# Designing a minibinder for a bacterial archease domain-containing protein

The target, a bacterial archease domain-containing protein, has this sequence: MRRSMEWAMTTDVYRFEFDDRATREEAELTLHLATYAVEGLFGAARVRMDVGYHVDEPRHAITIDGTTDVGAALVQVFTSLALREFGEEAFRVRRMPVPTAAEGRAA

The starting binder is a minibinder of 67 residues: MSEDKEDFKKEIKAILEIIEELIKESPKGKKRDELQEDKEIFDKEGDTMSIEAQLYYLKKLLRALLS

In silico complex, binder last:
């Protein structure tokens, strides 16, 4: 999508840290459900272009790119589902601003 | 009423549409038939379940699809 993204000029990557491998593996299934929900709301093309996440297996963490409107929605849906399924005590969430200095606003 | 429940219903509906597509694309056989039956039960009974139970059931379907 080449349209303006004035809505969600979020520069954050969200890192979800779980206590152990088993919980992180369950959370990956939850993330798939969240992705499907977002796909139904935004369409498959947007999700394929804009959704990005990475699993850090040694650290039992999932990092989700929240810098697009689709990504921000994925973070919101995933967080909501994870809180309901695992409770607040099962994981921590860190918001990590993405450096954008390389693209600087020259204009 | 619960704006949260309405948002959740939209999310569940979207999830179910994707799961249905995944089941239809699965190789024909006993596993696919069982998944289809389980999904149909969820279609009829899901609204009566708590949100947590719905998520548990949906993850069970997804786990079977991915295994």
């Amino acid at each position: 999508m080449r349209r303006s993204m004035e809505w969600a000029m979020t520069t954050d990557v969200y890192r979800f840290e779980f206590d152990d491998r088993a919980t992180r593996e369950e959370a990956e299934l939850t993330l798939h459900l969240a992705t499907y929900a977002v796909e139904g709301l935004f369409g498959a093309a947007r999700v394929r272009m804009d959704v990005g996440y990475h699993v850090d297996e040694p650290r039992h963490a999932i990092t989700i790119d929240g810098t697009t409107d689709v990504g921000a929605a994925l973070v919101q849906v995933f967080t909501s589902l994870a809180l309901r399924e695992f409770g607040e005590e099962a994981f921590r969430v860190r918001r990590m601003p993405v450096p954008t200095a390389a693209e600087g606003r020259a204009a | 009423m619960s704006e949260d429940k309405e948002d959740f219903k939209k999310e569940i509906k979207a999830i179910l549409e994707i799961i249905e597509e995944l089941i239809k694309e699965s190789p024909k056989g006993k596993k696919r038939d069982e998944l289809q039956e389980d999904k149909e039960i969820f279609d009829k009974e899901g609204d009566t379940m708590s949100i947590e139970a719905q998520l548990y059931y949906l993850k069970k379907l997804l786990r079977a699809l991915l295994s």

The site lies mainly on two helical stretches of the target, from E26 to L41 and from Q76 to F86. It mixes nonpolar side chains such as L33, Y36 and L81 with charged ones such as E26, R84 and E85. The binder faces it with its first and third helices.

All structures and binding outcomes here are computed, and none is measured. Each round makes one substitution in the binder and compares it with the parent sequence, meaning the best design so far.

## Round 1: L62F

Binder L62, in the third helix, rests against target L29, H32, L33 and Y36. If L62F were made, would predicted binding suffer?

Yes, it would, and the parent sequence stays. The variant yields no reliable pose, so its contacts are unknown. Phenylalanine is as nonpolar as leucine, but its broad, rigid ring may not fit among these target side chains.

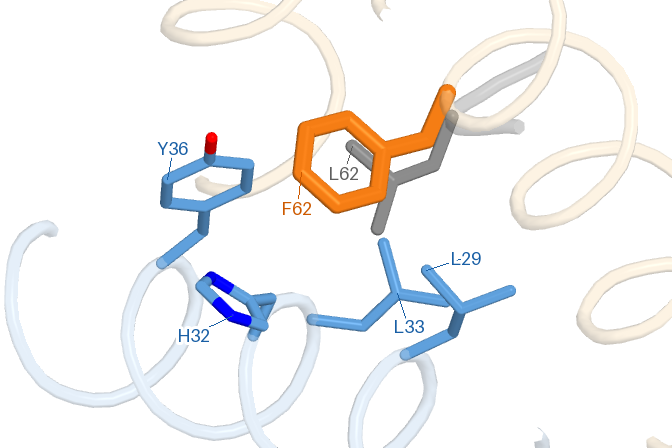
L62F beside target L29, H32, L33 and Y36, with the old side chain in gray, the new one in orange and the target's residues in blue. Here and below, any dashes link polar atoms that lie close in one sampled model; the text counts only contacts that most of the models share.

## Round 2: L22T

Binder L22, in the first helix, leans on target Y36. Does L22T compromise predicted binding relative to the parent sequence?

No, it is a predicted improvement, and L22T is carried forward. The smaller, more polar threonine only grazes Y36. Elsewhere, binder L66 gains contact with target H32, while binder E11 loses target A37. Less bulk at position 22 may let the helices settle differently, though the contacts do not clearly explain the gain.

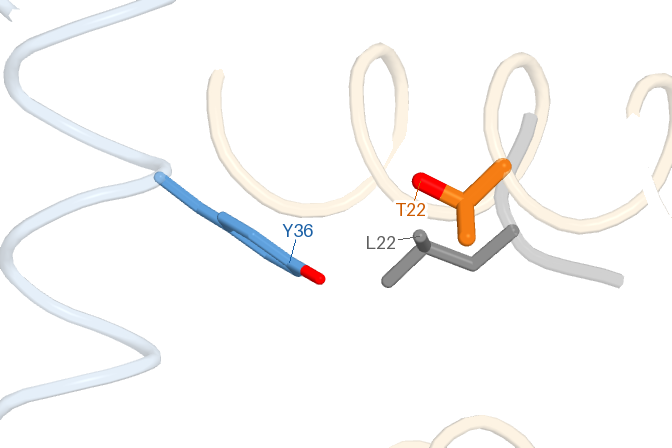
L22T beside target Y36.

## Round 3: F8L

Binder F8, early in the first helix, lies against target L81. What is the expected affinity change for F8L?

None to speak of, so the parent keeps F8. The leucine touches target R84 in place of L81, and binder E52 also meets R84, forming a salt bridge. The lost and gained contacts may offset each other, which suggests that an aromatic ring is not essential here.

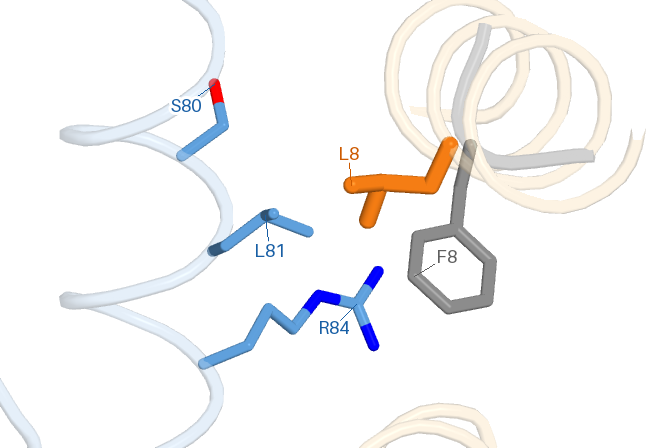
F8L with target S80, L81 and R84.

## Round 4: E11V

Binder E11, in the first helix, touches target V77. Between E11V and the parent sequence, which is predicted to bind more tightly?

The variant is, and it becomes the new parent. Valine contacts both V77 and L81 of the target. Binder F8 also reaches target S80, binder A14 reaches target L41, and binder E52 forms a salt bridge with target R84. Holding a charge against a nonpolar patch costs favorable interactions with water, so a compact hydrocarbon side chain probably suits this spot better.

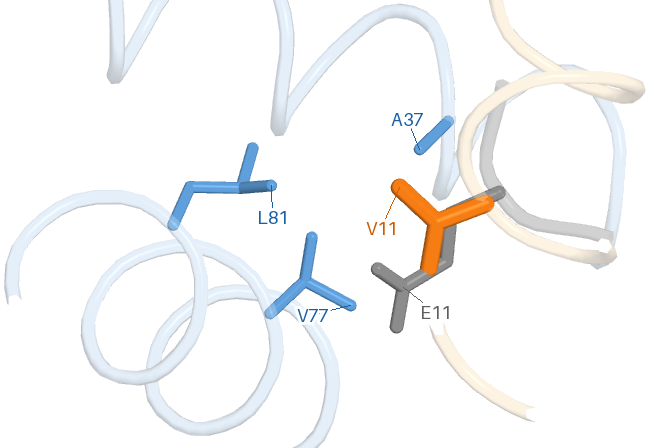
E11V with target A37, V77 and L81.

## Round 5: V11A

Binder V11 now sits against target V77 and L81. If V11A were made, would modelled binding suffer?

Yes, severely, and V11 stays. Alanine loses both partners and merely brushes target A37, while binder A14 loses target L41. Being uncharged is apparently not enough: the side chain also seems to need enough bulk to reach the nonpolar patch.

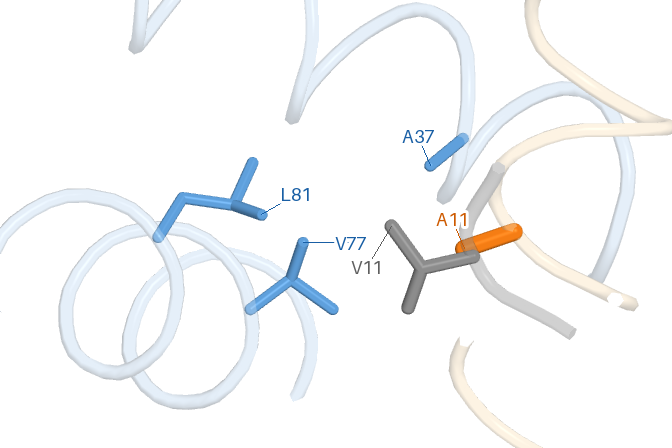
V11A with target A37, V77 and L81.

## Round 6: I15M

Binder I15, a turn further along the first helix, contacts target L33, Y36 and A37. Does I15M compromise predicted binding?

No, it roughly matches the parent in the prediction, and I15 is retained. Methionine keeps L33 and A37 but exchanges Y36 for L81. A flexible nonpolar chain seems able to cover this surface in a different way, with little net effect.

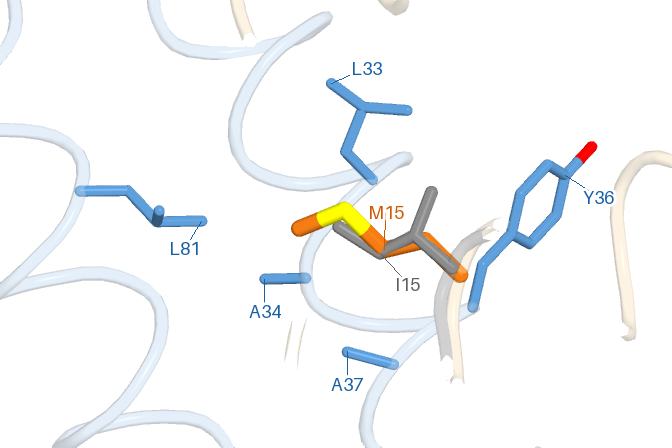
I15M with target L33, A34, Y36, A37 and L81.

## Round 7: L62H

Binder L62 still nestles among target L29, H32, L33 and Y36. What is the expected affinity change for L62H?

A decrease, so the leucine remains. Histidine makes hydrogen bonds to target H32 and Y36 and still touches L33, but it loses L29. Binder K59 gains packing against target T30, while binder A14 loses target G40 and L41, and the salt bridge from binder E52 to target R84 disappears.

New hydrogen bonds do not guarantee a better interface. Since both phenylalanine and histidine fall short, this position probably favors leucine's branched aliphatic shape over a flat ring.

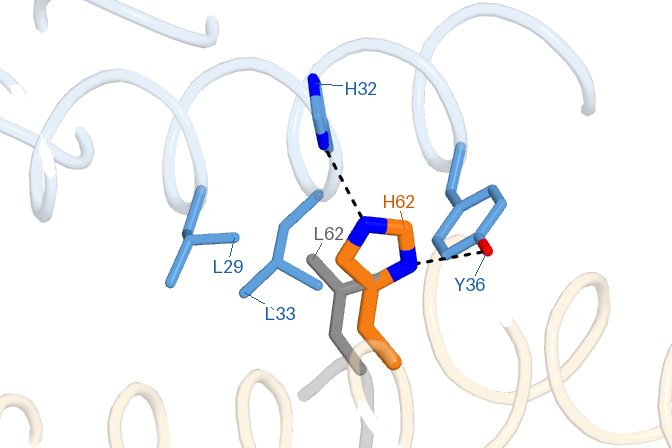
L62H with target L29, H32, L33 and Y36.

## Round 8: L55G

Binder L55, in the third helix, presses on target L81. Which is predicted to hold the target more tightly, L55G or the parent sequence?

The parent is, by a wide margin, and it stays. No dependable pose emerges for the variant. Glycine removes the nonpolar side chain and also tends to destabilize helices, so either effect could be responsible.

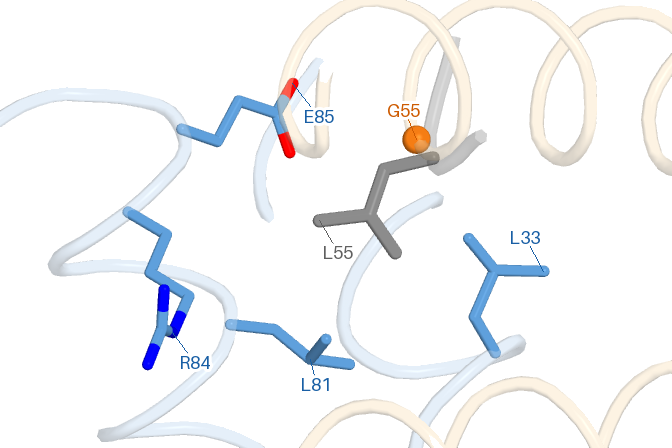
L55G with target L33, L81, R84 and E85.

## Round 9: E3L

Binder E3, in the loop before the first helix, has no lasting contact with the target. If E3L were made, would predicted binding suffer?

No, it would improve, and E3L joins the parent sequence. The leucine lies against target Q76, V77 and S80, and its backbone forms a hydrogen bond with S80. Binder V11 also gains target A37. A nonpolar side chain probably lets this end of the binder settle onto the target and extend the interface, whereas glutamate is more at home in water.

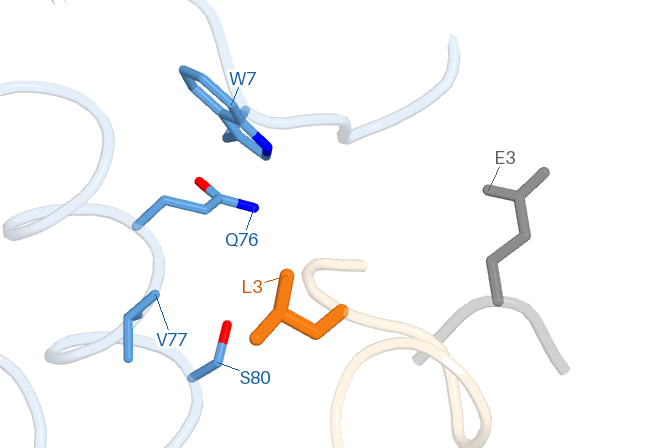
E3L with target W7, Q76, V77 and S80, the old binder laid onto the new pose.

## Round 10: K59G

Binder K59, in the third helix, forms salt bridges with target E26 and E85 and hydrogen bonds with T30 and the backbone of E26. It also packs against E26, L29, L33 and E85. Does K59G compromise predicted binding?

Yes, the prediction is far worse, and K59 stays. The variant cannot be placed on the target with confidence. Lysine offers a hydrocarbon stem to the leucines and a positive tip to the glutamates, and glycine supplies neither. That loss is a likely cause, although a less stable helix may contribute.

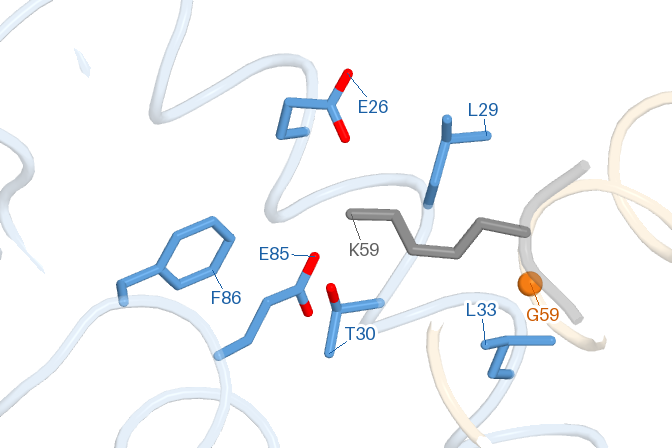
K59G with target E26, L29, T30, L33, E85 and F86, the variant laid onto the earlier design's pose.

## Round 11: R63H

Binder R63, a turn beyond K59, forms a salt bridge with target E26 and rests on L29. What is the expected affinity change for R63H?

A large decrease, so the parent is unchanged. Histidine finds no stable partner on the target, and the pose shifts. Binder K59 no longer packs against target E26, and binder L62 loses target L29. Shorter and mostly uncharged at neutral pH, histidine probably cannot replace the link to E26 that helps position this helix.

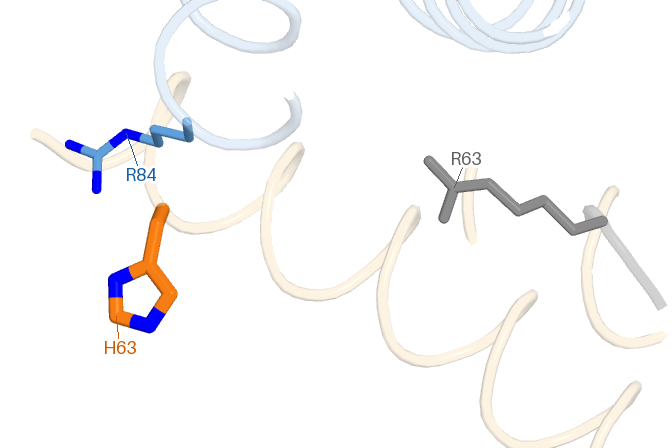
R63H with target R84, the old binder laid onto the new pose.

## Round 12: V11R

In the current parent sequence, binder V11 touches target A37 and V77. Which is predicted to bind more tightly, V11R or the parent?

The parent is, by far, and V11 is kept. The modelling gives no trustworthy pose for the variant. Arginine is probably too long and too polar for this patch. Together with glutamate and alanine, it points to a preference for a nonpolar side chain of moderate size.

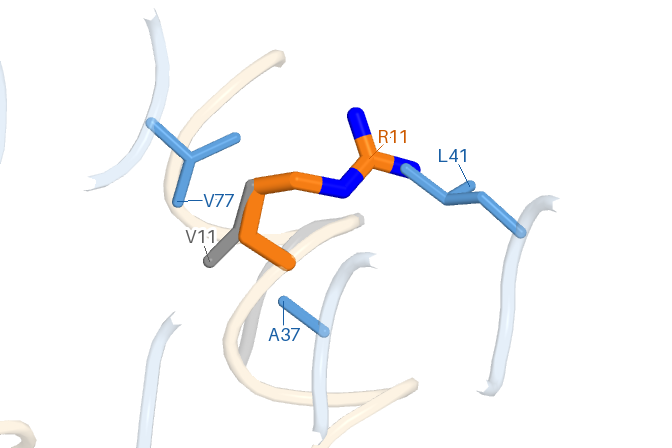
V11R with target A37, L41 and V77, the variant laid onto the earlier design's pose.

## Round 13: L3Y

Binder L3 lies on target Q76, V77 and S80, with a backbone hydrogen bond to S80. If L3Y were made, would computed binding suffer?

No, it would hold about steady, and the parent keeps L3. Tyrosine covers the same target residues without the backbone hydrogen bond. Binder K10 gains target L41 and binder K59 gains packing on target T30, while binder V11 loses target A37. This edge of the site seems to welcome a sizable, largely nonpolar side chain without being strict about shape.

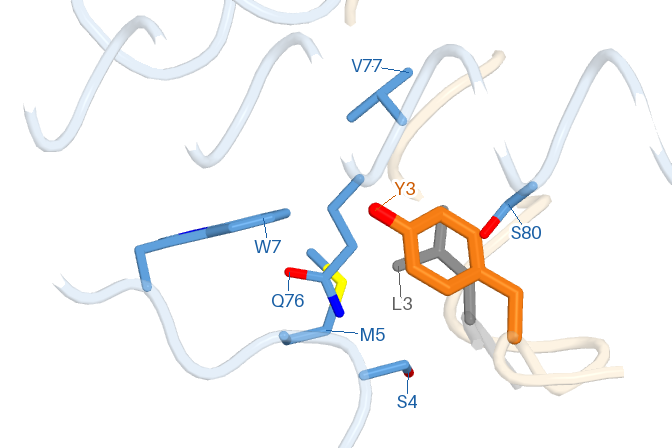
L3Y with target S4, M5, W7, Q76, V77 and S80.

## Round 14: L55I

Binder L55 still has target L81 as its partner. Does L55I compromise predicted binding?

No, it improves the prediction, and L55I is carried forward. Isoleucine also contacts L81, while binder V11 loses target A37 and binder K59 loses its packing against target E26. These contacts do not explain the gain. Isoleucine has leucine's size but branches closer to the backbone, so it may fit a little more snugly while keeping the bulk that glycine lacks.

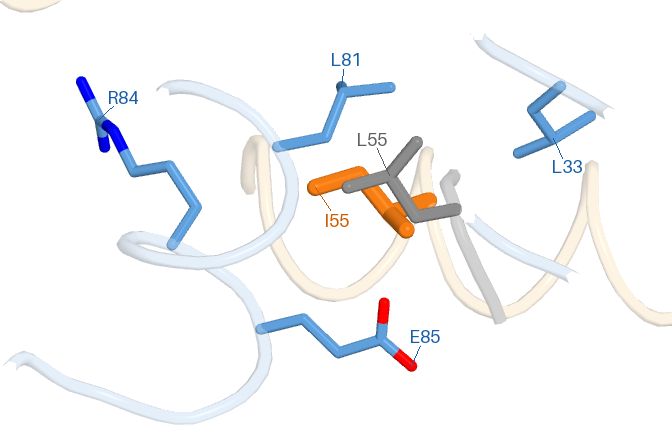
L55I with target L33, L81, R84 and E85.

## Round 15: I18Q

Binder I18, in the first helix, lies across target Y36, E39 and G40. What is the expected affinity change for I18Q?

A decrease, so I18 remains. Glutamine keeps Y36 and E39 but loses G40, and binder A14 loses target L41. Binder M1 gains contact with target Q76 and a backbone hydrogen bond to S80, and binder V11 regains target A37, but these do not compensate. A branched nonpolar side chain probably covers the tyrosine and the exposed backbone at G40 better than a polar amide does.

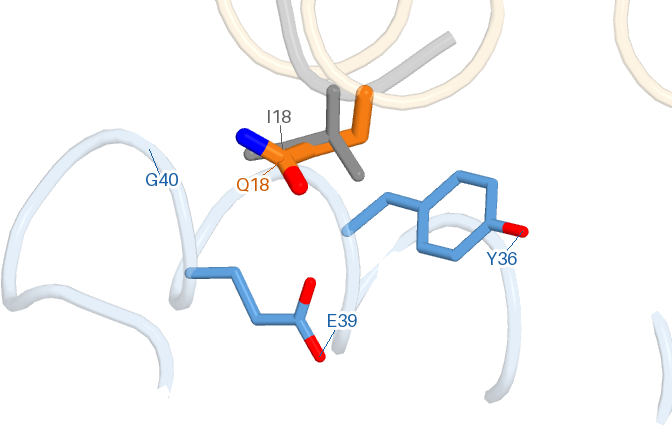
I18Q with target Y36, E39 and G40.

## Round 16: L65F

Binder L65, near the end of the third helix, makes no persistent contact with the target. Which is predicted to bind more tightly, L65F or the parent sequence?

The parent is, and it stays. Phenylalanine only skims target Y36, which does not account for the decline. The larger ring might disturb the binder's own packing while adding little to the interface.

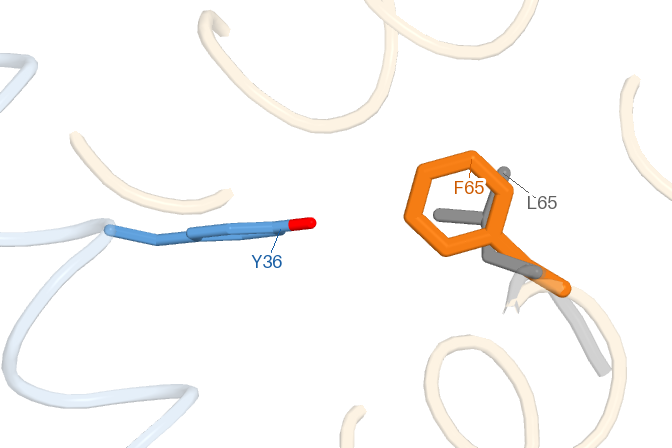
L65F beside target Y36.

## What this target wants from a binder

The best design carries E3L+E11V+L22T+L55I. Its interface is modelled with confidence, and it is predicted to bind far better than the starting binder.

Its sequence is: MSLDKEDFKKVIKAILEIIEETIKESPKGKKRDELQEDKEIFDKEGDTMSIEAQIYYLKKLLRALLS

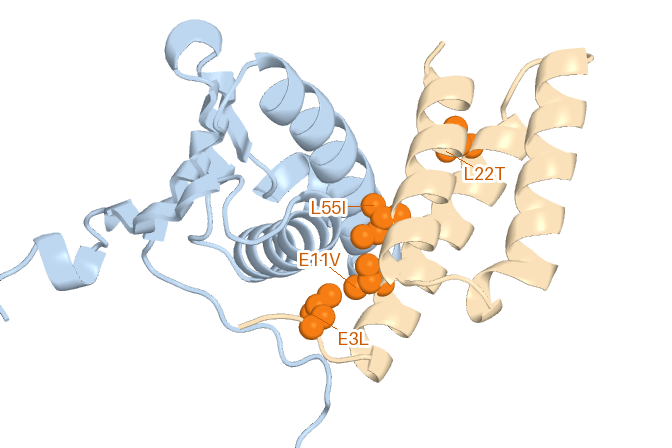
The whole final complex, with the target in pale blue, the binder in pale orange and the side chains that differ from the start as orange spheres.

The predictions favor a nonpolar center with closely fitted side chains. Binder position 11 does best with valine against target V77, position 55 with isoleucine against target L81, and position 62 with leucine among target L29, H32, L33 and Y36. Isoleucine at binder position 18 suits the surface around target Y36 and G40.

Beside that center, the predictions favor long, positively charged side chains. Binder K59 bridges target E26 and E85, and binder R63 also pairs with E26.

Other positions allow more choice. Leucine or tyrosine at binder position 3 extends the interface over target Q76 and S80. Position 8 accepts phenylalanine or leucine, and position 15 accepts isoleucine or methionine. At position 22, threonine is favored over leucine despite making less contact.

The predictions argue against a charged or very small side chain at 11, glycine at 55 or 59, histidine at 63, glutamine at 18, phenylalanine or histidine at 62, and phenylalanine at 65. Throughout, a side chain's fit to its surroundings appears to matter more than simply adding contacts.